# Antibody substitutions against an antibiotic biosynthesis monooxygenase

The antibody Fv covers a largely helical surface of an antibiotic biosynthesis monooxygenase, where arginines stand among aromatic and aliphatic side chains. All structures and binding outcomes here are computed predictions, and none comes from an assay.

Target: MFLLVAHFRDDRPDGAAGTGEPEVPSPAELLAAAPECRWLRYARSTEDVRRRVLVAEFGTAADYRAALSPFHVRESVVPWLSTADVAWTGLSEVLLSADGGSVDRHVPTVDPDGG

Starting design: VH: EVQLQQSGPELVQPGASVKISCKTSGYTFTKSYMHWVKQSHGKSLEWIGGINTVTGKPSYKQSFKDKATLTVDKSSSTAYMELNSLTSEDSAVYYCATDDTAYWGQGTLVTVSA VL: DILLTQSPAILSVSPGERVSFSCRASQSFLQLIHWFQQRINGSPRLLIEYVDKLQSGIPSRFSGSGSGTDFTLTINSVESEDIADYYCQQYFGISLTFGSGTKLEIK

Co-folded model of the target and the binder:
């Protein structure tokens, strides 16, 4: 069980009359539609409307890579993810999950120092 | 059996143009992108651009946008790359590759005489 | 832009040794790394797609691993036919980025 977490700063001018720009970027909608994406949240900071966060869950790291592999997804989603704040963005393995009082602990499967 | 068959080697003079073909077989040509890649002698691979084989819309690396022109012929399942205004720096092997990069042409050597 | 840094430039090993090739990506969340073999006068040959998925027809002595920004191609027991240049590659949308390559030599 893996989470993609990506942080963005939306520098679009606020208050520009007639901009018409969508609140949710179309790459986020494309990623949300991927069969390998279990769920996705794209959120706006309650403290600064320009700060955005994406959180999405995949079953495996391979599922995450499969979600990005179709050409129409790679064309828009990969460049969009590349604009994220590198210091706060990455793929993480879930160690603890909870749903409605049901708590699950997960044994790590990825060892970056394995050898 | 997927095959990408490229046109033969070219020996050309500076300032000339060359058009390289990449004829495909054994898969559905109109799936995604066909890529073109340059490899100068003793150097790494460099992406030139790719072309949407459904719409015919090309995309280029910025350094090649005035050098290369990518086209496709859907009826013959063939991709083309034209290189214009050739200089000695354009002497290289040029490859076509499928979008998944699993299949590559045999390469086309272009030599621009000094 | 995405940069792929390969090191070292040359690996020199004896037959039967385990060898590993290093590829470092400039961005930690992109894990769209492919590995290629190119023998002298040959076209690139895809070995590993998407970090760790072995291509059909590639010997099982080849494996891929990595996460974050650090990716590795491994040959468990090097054979003489493995003498080649090895490249990593990543997608950036529809564009491709290649590493500078690592040459494998047999002592």

The patch runs mainly from Tyr64 to Gly90. Binder residues carry H: or L: for the heavy or light chain, numbered sequentially along each, and target residues have no prefix. Each variant is compared with the working design, the best so far, and its substitutions carry forward only where stated.

## 1. L:p.Leu32Val

In CDR-L1, L:Leu32 packs against Arg65 and Leu68. Shortening it to valine is predicted to be harmless. Valine makes no steady contact, probably for lack of reach, and L:Phe29 loses touch with Ser82, so this packing seems dispensable.

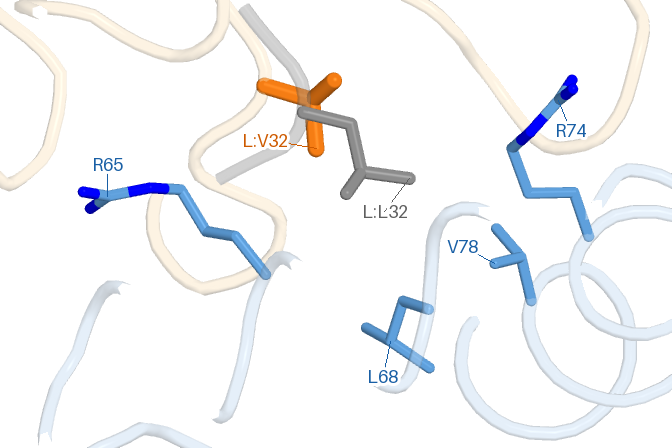
L:p.Leu32Val near Arg65, Leu68, Arg74 and Val78, with the old side chain gray, the new one orange and target residues blue. Throughout, dashed lines are the polar contacts of just the one model drawn; some don't hold up in repeat predictions, and the text doesn't count them.

## 2. L:p.Tyr50Trp

L:Tyr50, in CDR-L2, packs on Arg65 and Ser69 and hydrogen-bonds to Arg65 through its own backbone. Tryptophan is computed to be neutral. It keeps that bond and the Ser69 contact but gives up packing on Arg65, suggesting that a larger ring adds nothing useful.

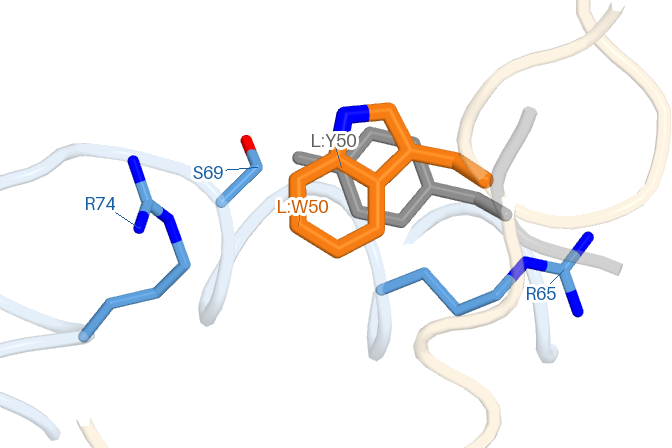
L:p.Tyr50Trp beside Arg65, Ser69 and Arg74.

## 3. H:p.Asp99Leu

H:Asp99 in CDR-H3 forms a salt bridge with Arg74. Leucine here is predicted to be very harmful. The complex has no reliable placement, plausibly because a hydrocarbon side chain cannot balance the arginine's charge.

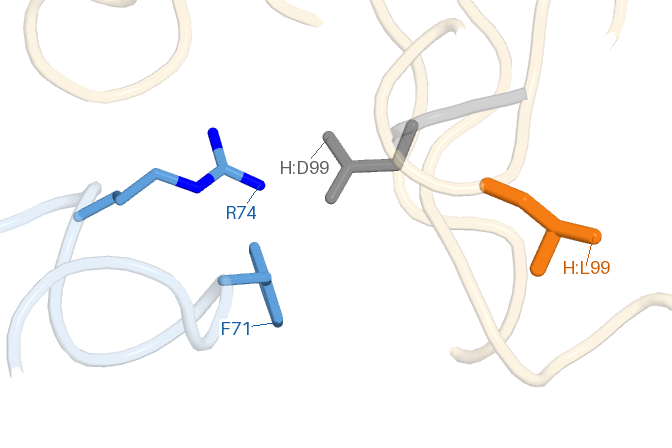
H:p.Asp99Leu overlaid on the working design's pose, with Phe71 and Arg74.

## 4. L:p.Tyr50Glu

Glutamate replaces the ring that lies against Arg65 and Ser69, and the predicted effect is neutral. It retains the backbone bond and packing with Arg65 and hydrogen-bonds to Ser69. No salt bridge appears, which may be why the added charge brings no gain.

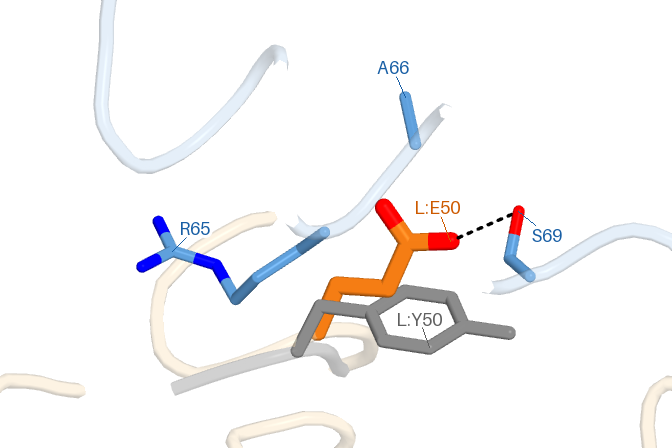
L:p.Tyr50Glu with Arg65, Ala66 and Ser69.

## 5. H:p.Thr53Pro, L:p.Gln31Leu, L:p.Ser95Thr

L:Gln31 packs on Tyr64 and Arg65 and hydrogen-bonds to the latter, while H:Thr53 and L:Ser95 have no steady contacts. Together the substitutions are predicted to be harmless.

L:Leu31 disengages, L:Thr95 stays free, and H:Pro53 reaches Phe71. L:Tyr91 gains a hydrogen bond to Arg74 and L:Phe92 meets Val78, but L:Phe29 leaves Ser82, L:Leu30 leaves Val78 and L:Tyr50 loses its backbone bond. Gains and losses may simply cancel.

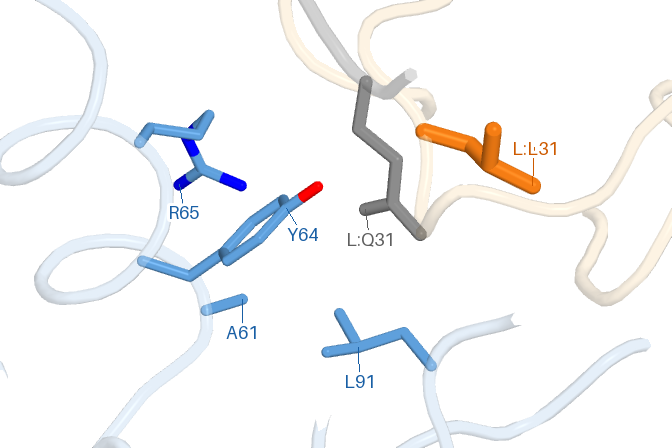
L:p.Gln31Leu near the target's Ala61, Tyr64, Arg65 and Leu91.

## 6. L:p.Leu32Thr, L:p.Gly93Trp, L:p.Ile94His

L:Leu32 touches Arg65 and Leu68. In CDR-L3, the backbone of L:Gly93 hydrogen-bonds to Arg74, and L:Ile94 packs on Phe71 and Glu75. The combination is computed to be strongly unfavorable, leaving the binding geometry uncertain. Tryptophan could crowd the place where glycine approaches the target, though no substitution can be blamed individually.

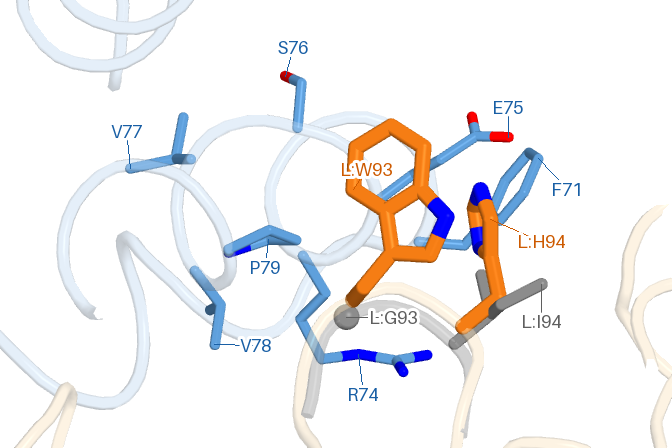
L:p.Gly93Trp and L:p.Ile94His superposed on the working design's pose, near Phe71, Arg74, Glu75 and Val78.

## 7. H:p.Asp99Gln, L:p.Leu32Lys, L:p.Phe92Ser

These positions supply, respectively, the Arg74 salt bridge, packing on Arg65 and Leu68, and packing on Pro79 and Ser82. Changing them together is predicted to be severely harmful, and no dependable arrangement emerges. Removing the acid, placing lysine near arginines and losing an aromatic ring could each contribute.

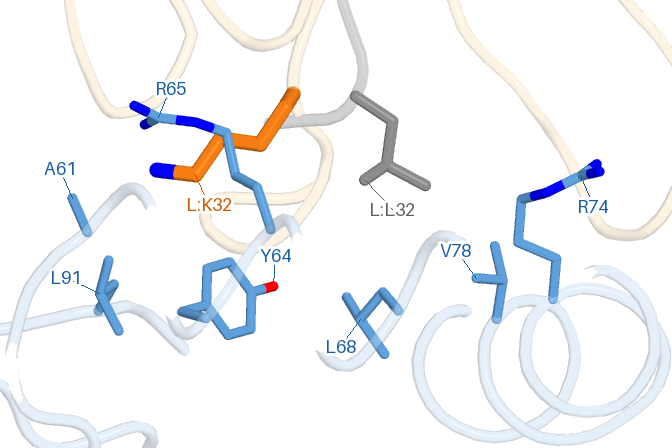
L:p.Leu32Lys laid onto the working design's pose, with Tyr64, Arg65, Leu68 and Arg74.

## 8. H:p.Asp99Gly

Glycine removes the side chain that pairs with Arg74. The result is computed to be unfavorable, with the Fv's position unresolved. Since both glycine and leucine fare poorly, the missing carboxylate is a likelier explanation than bulk alone.

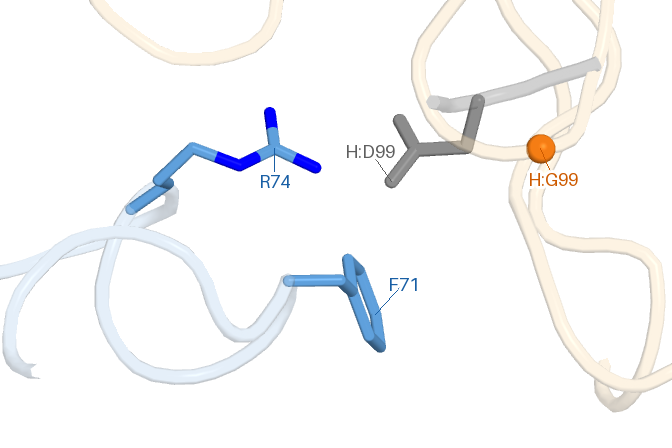
H:p.Asp99Gly placed on the working design's pose, beside Phe71 and Arg74.

## 9. L:p.Tyr91Leu, L:p.Phe92Gly, L:p.Gly93Pro

Along CDR-L3, L:Tyr91 packs on Arg74, L:Phe92 on Pro79 and Ser82, and L:Gly93 makes its backbone bond to Arg74. Rewriting this stretch is predicted to be harmful. The modelled contacts become too uncertain to interpret. Glycine strips away a packing surface and proline restricts the backbone, so the loop may lose its fit.

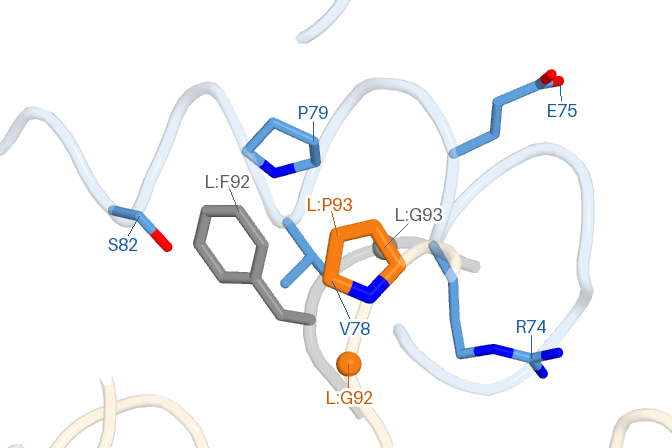
L:p.Gly93Pro and L:p.Phe92Gly with Arg74, Glu75, Val78, Pro79 and Ser82.

## 10. H:p.Tyr33Arg, L:p.Tyr50Gly, L:p.Asp52Ser

H:Tyr33 in CDR-H1 rests on Phe71, L:Tyr50 contacts Arg65 and Ser69, and L:Asp52 forms a salt bridge with Arg65. This variant is computed to be unfavorable and lacks a trustworthy docking position. Losing aromatic packing and an acid while adding positive charge probably suits this surface poorly, but the effects cannot be separated.

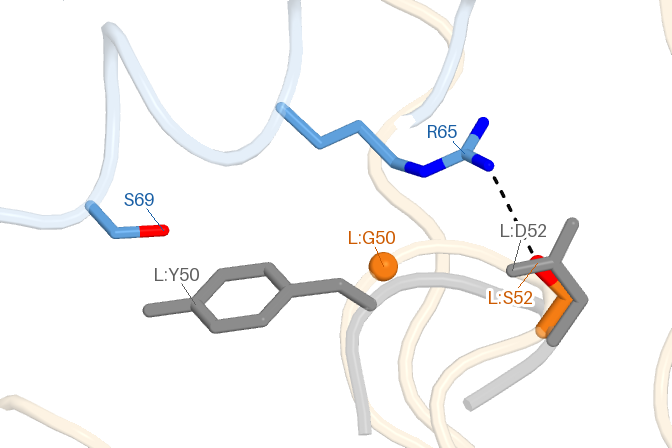
L:p.Tyr50Gly and L:p.Asp52Ser beside Arg65 and Ser69.

## 11. L:p.Val51Tyr

L:Val51 packs against Arg65 from CDR-L2. The prediction is that tyrosine is harmful. The complex cannot be placed with confidence, perhaps because the ring needs more room than the compact valine occupies.

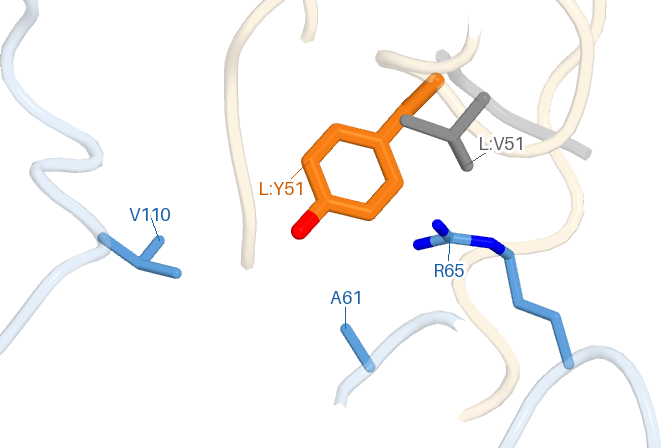
L:p.Val51Tyr near Ala61, Arg65 and Val110.

## 12. H:p.Ser32Glu, H:p.Met34Leu, L:p.Ile94Val

H:Ser32 and H:Met34 make no steady target contact, whereas L:Ile94 lies against Phe71 and Glu75. The set is predicted to be harmless. The new heavy-chain residues also stay clear of the target, and valine keeps isoleucine's partners, apparently without needing the extra carbon.

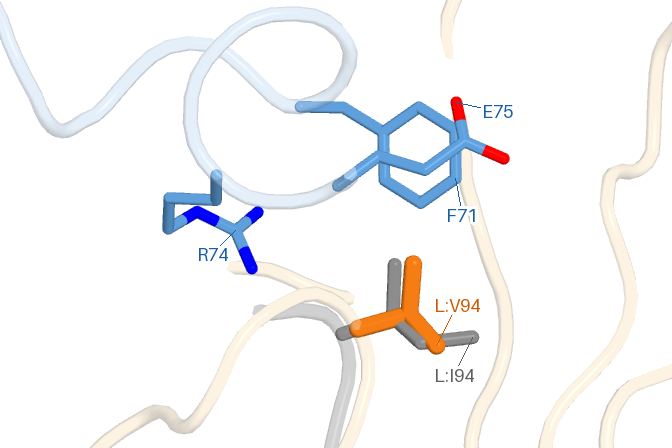
L:p.Ile94Val with Phe71, Arg74 and Glu75.

## 13. L:p.Leu30Ile

L:Leu30 in CDR-L1 packs on Val78. Isoleucine is predicted to be helpful and enters the working design. It still meets Val78, while L:Phe29 now reaches Val86 and L:Leu32 reaches Arg74. Branching nearer the backbone may seat the whole loop more snugly.

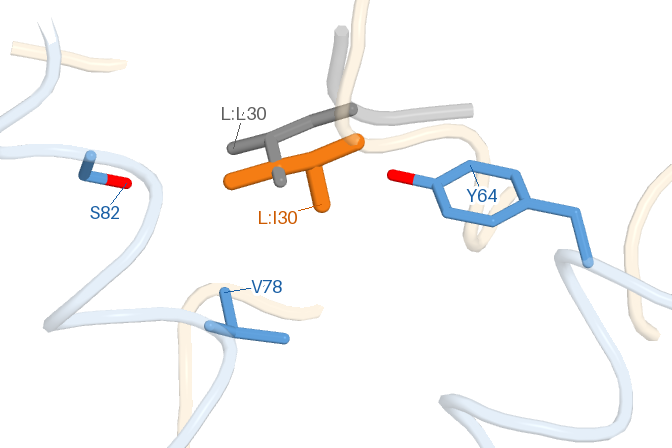
L:p.Leu30Ile beside Tyr64, Val78 and Ser82.

## 14. L:p.Ile94Thr

Threonine replaces the isoleucine against Phe71 and Glu75, with a neutral computed outcome. Both contacts persist. Like valine and isoleucine, threonine is beta-branched, so shape may matter more here than a wholly nonpolar surface.

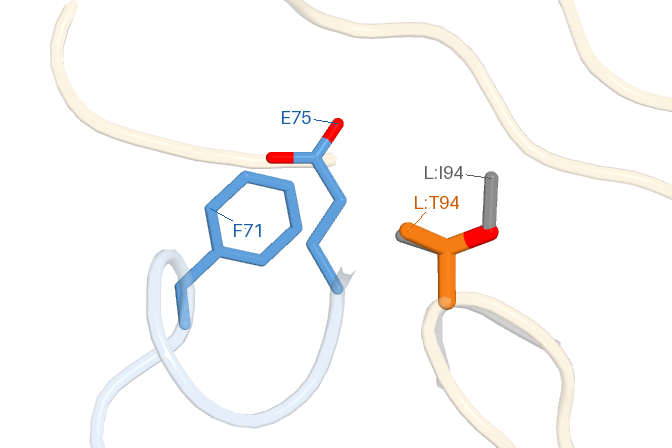
L:p.Ile94Thr next to Phe71 and Glu75.

## 15. L:p.Tyr50Leu

In the current working design, L:Tyr50 keeps its backbone bond to Arg65, packs on Ser69 and hydrogen-bonds to that serine's backbone. Leucine is computed to be favorable and is carried forward. It loses the bond to Ser69 but packs on both residues and preserves the bond to Arg65. A medium-sized aliphatic group may fit here better than a ring or an acid.

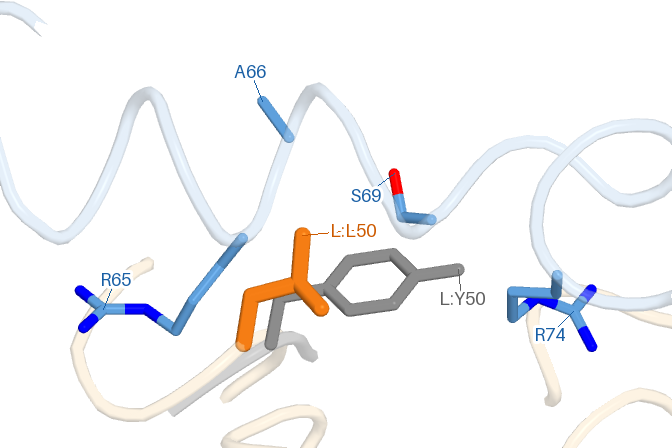
L:p.Tyr50Leu with Arg65, Ala66, Ser69 and Arg74.

## 16. H:p.Thr55Asn, L:p.Gln31Glu, L:p.Tyr91Leu

H:Thr55 has no steady contact, L:Gln31 now only packs on Arg65, and L:Tyr91 packs on Arg74. The combination is predicted to be helpful, and all its substitutions are kept.

L:Glu31 adds a salt bridge to its packing on Arg65, L:Leu91 maintains the Arg74 contact, and H:Asn55 remains unengaged. The charge pair is an attractive explanation, but no variant isolates it. Leucine at L:91 is tolerated here, which shifts suspicion in variant 9 toward its neighbors.

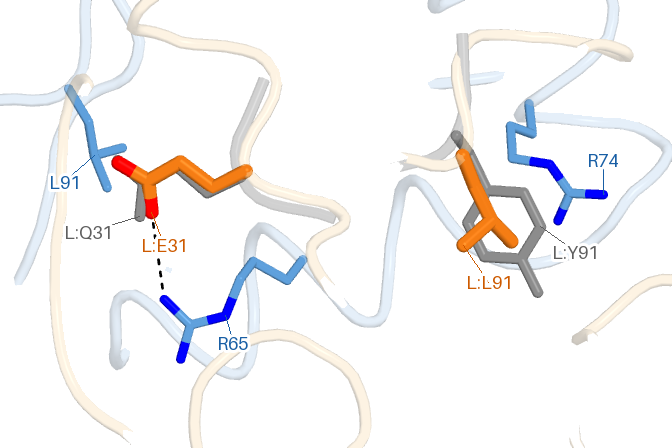
L:p.Gln31Glu and L:p.Tyr91Leu with the target's Arg65, Arg74 and Leu91.

## 17. L:p.Leu50Tyr

This substitution restores tyrosine where L:Leu50 packs on Arg65 and Ser69 and bonds to Arg65 through its backbone. The reversal is computed to be unfavorable, so leucine stays. Tyrosine makes the same contacts, which therefore do not explain the difference, although the result agrees with variant 15.

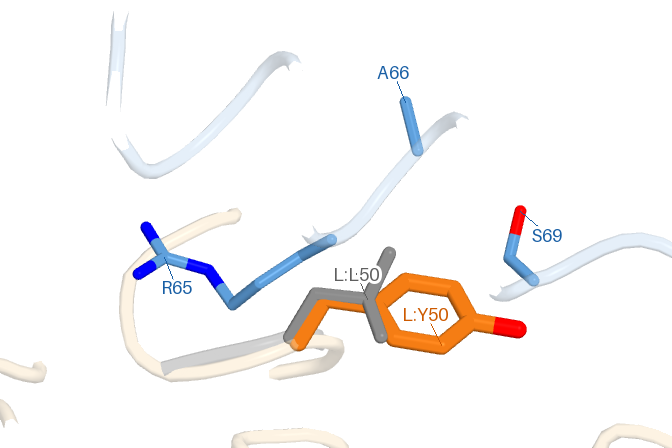
L:p.Leu50Tyr beside Arg65, Ala66 and Ser69.

## The resulting design

The best design is variant 16, carrying L:p.Leu30Ile, L:p.Gln31Glu, L:p.Tyr50Leu, L:p.Tyr91Leu and H:p.Thr55Asn. It is predicted to be far more favorable than the start, with moderate confidence in the modelled interface.

Final design: VH: EVQLQQSGPELVQPGASVKISCKTSGYTFTKSYMHWVKQSHGKSLEWIGGINTVNGKPSYKQSFKDKATLTVDKSSSTAYMELNSLTSEDSAVYYCATDDTAYWGQGTLVTVSA VL: DILLTQSPAILSVSPGERVSFSCRASQSFIELIHWFQQRINGSPRLLIELVDKLQSGIPSRFSGSGSGTDFTLTINSVESEDIADYYCQQLFGISLTFGSGTKLEIK

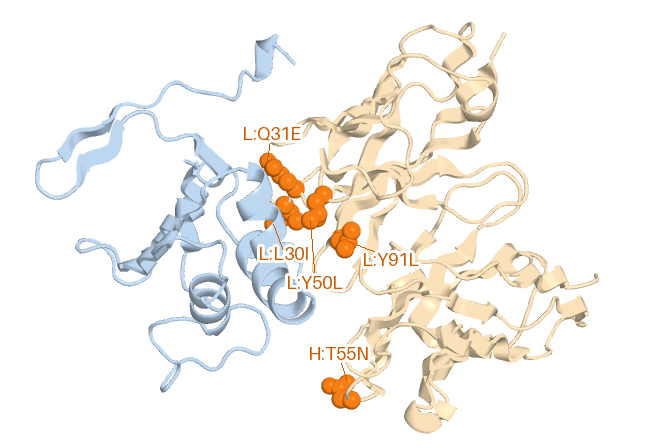
The whole final complex, with the target pale blue, the binder pale orange and side chains that differ from the start as orange spheres.

## What the target wants

The predictions favor meeting Arg65 and Arg74 with acids and close packing. Aspartate at H:99, paired with Arg74, is the clearest requirement. Arg65 takes salt bridges from L:Asp52 and L:Glu31, though neither is tested alone, and suits a compact valine at L:51 and leucine at L:50. Backbone bonds from L:50 to Arg65 and L:Gly93 to Arg74 complete these sites.

The nonpolar surface favors isoleucine at L:30, against Val78 and Leu81. The modelled interface also retains aromatic rings: L:Phe29 across Leu81, Ser82, Val86, Thr89 and Gly90, L:Phe92 on Val78 and Ser82, and H:Tyr33 on Phe71. There is latitude for valine at L:32 and for valine or threonine at L:94.

The predictions argue against removing the acid at H:99, putting tyrosine at L:51 or restoring it at L:50. Less certainly, since these changes come only in combinations, they discourage stripping the ring from L:92, putting bulk or proline at L:93, and adding positive charge near the arginines.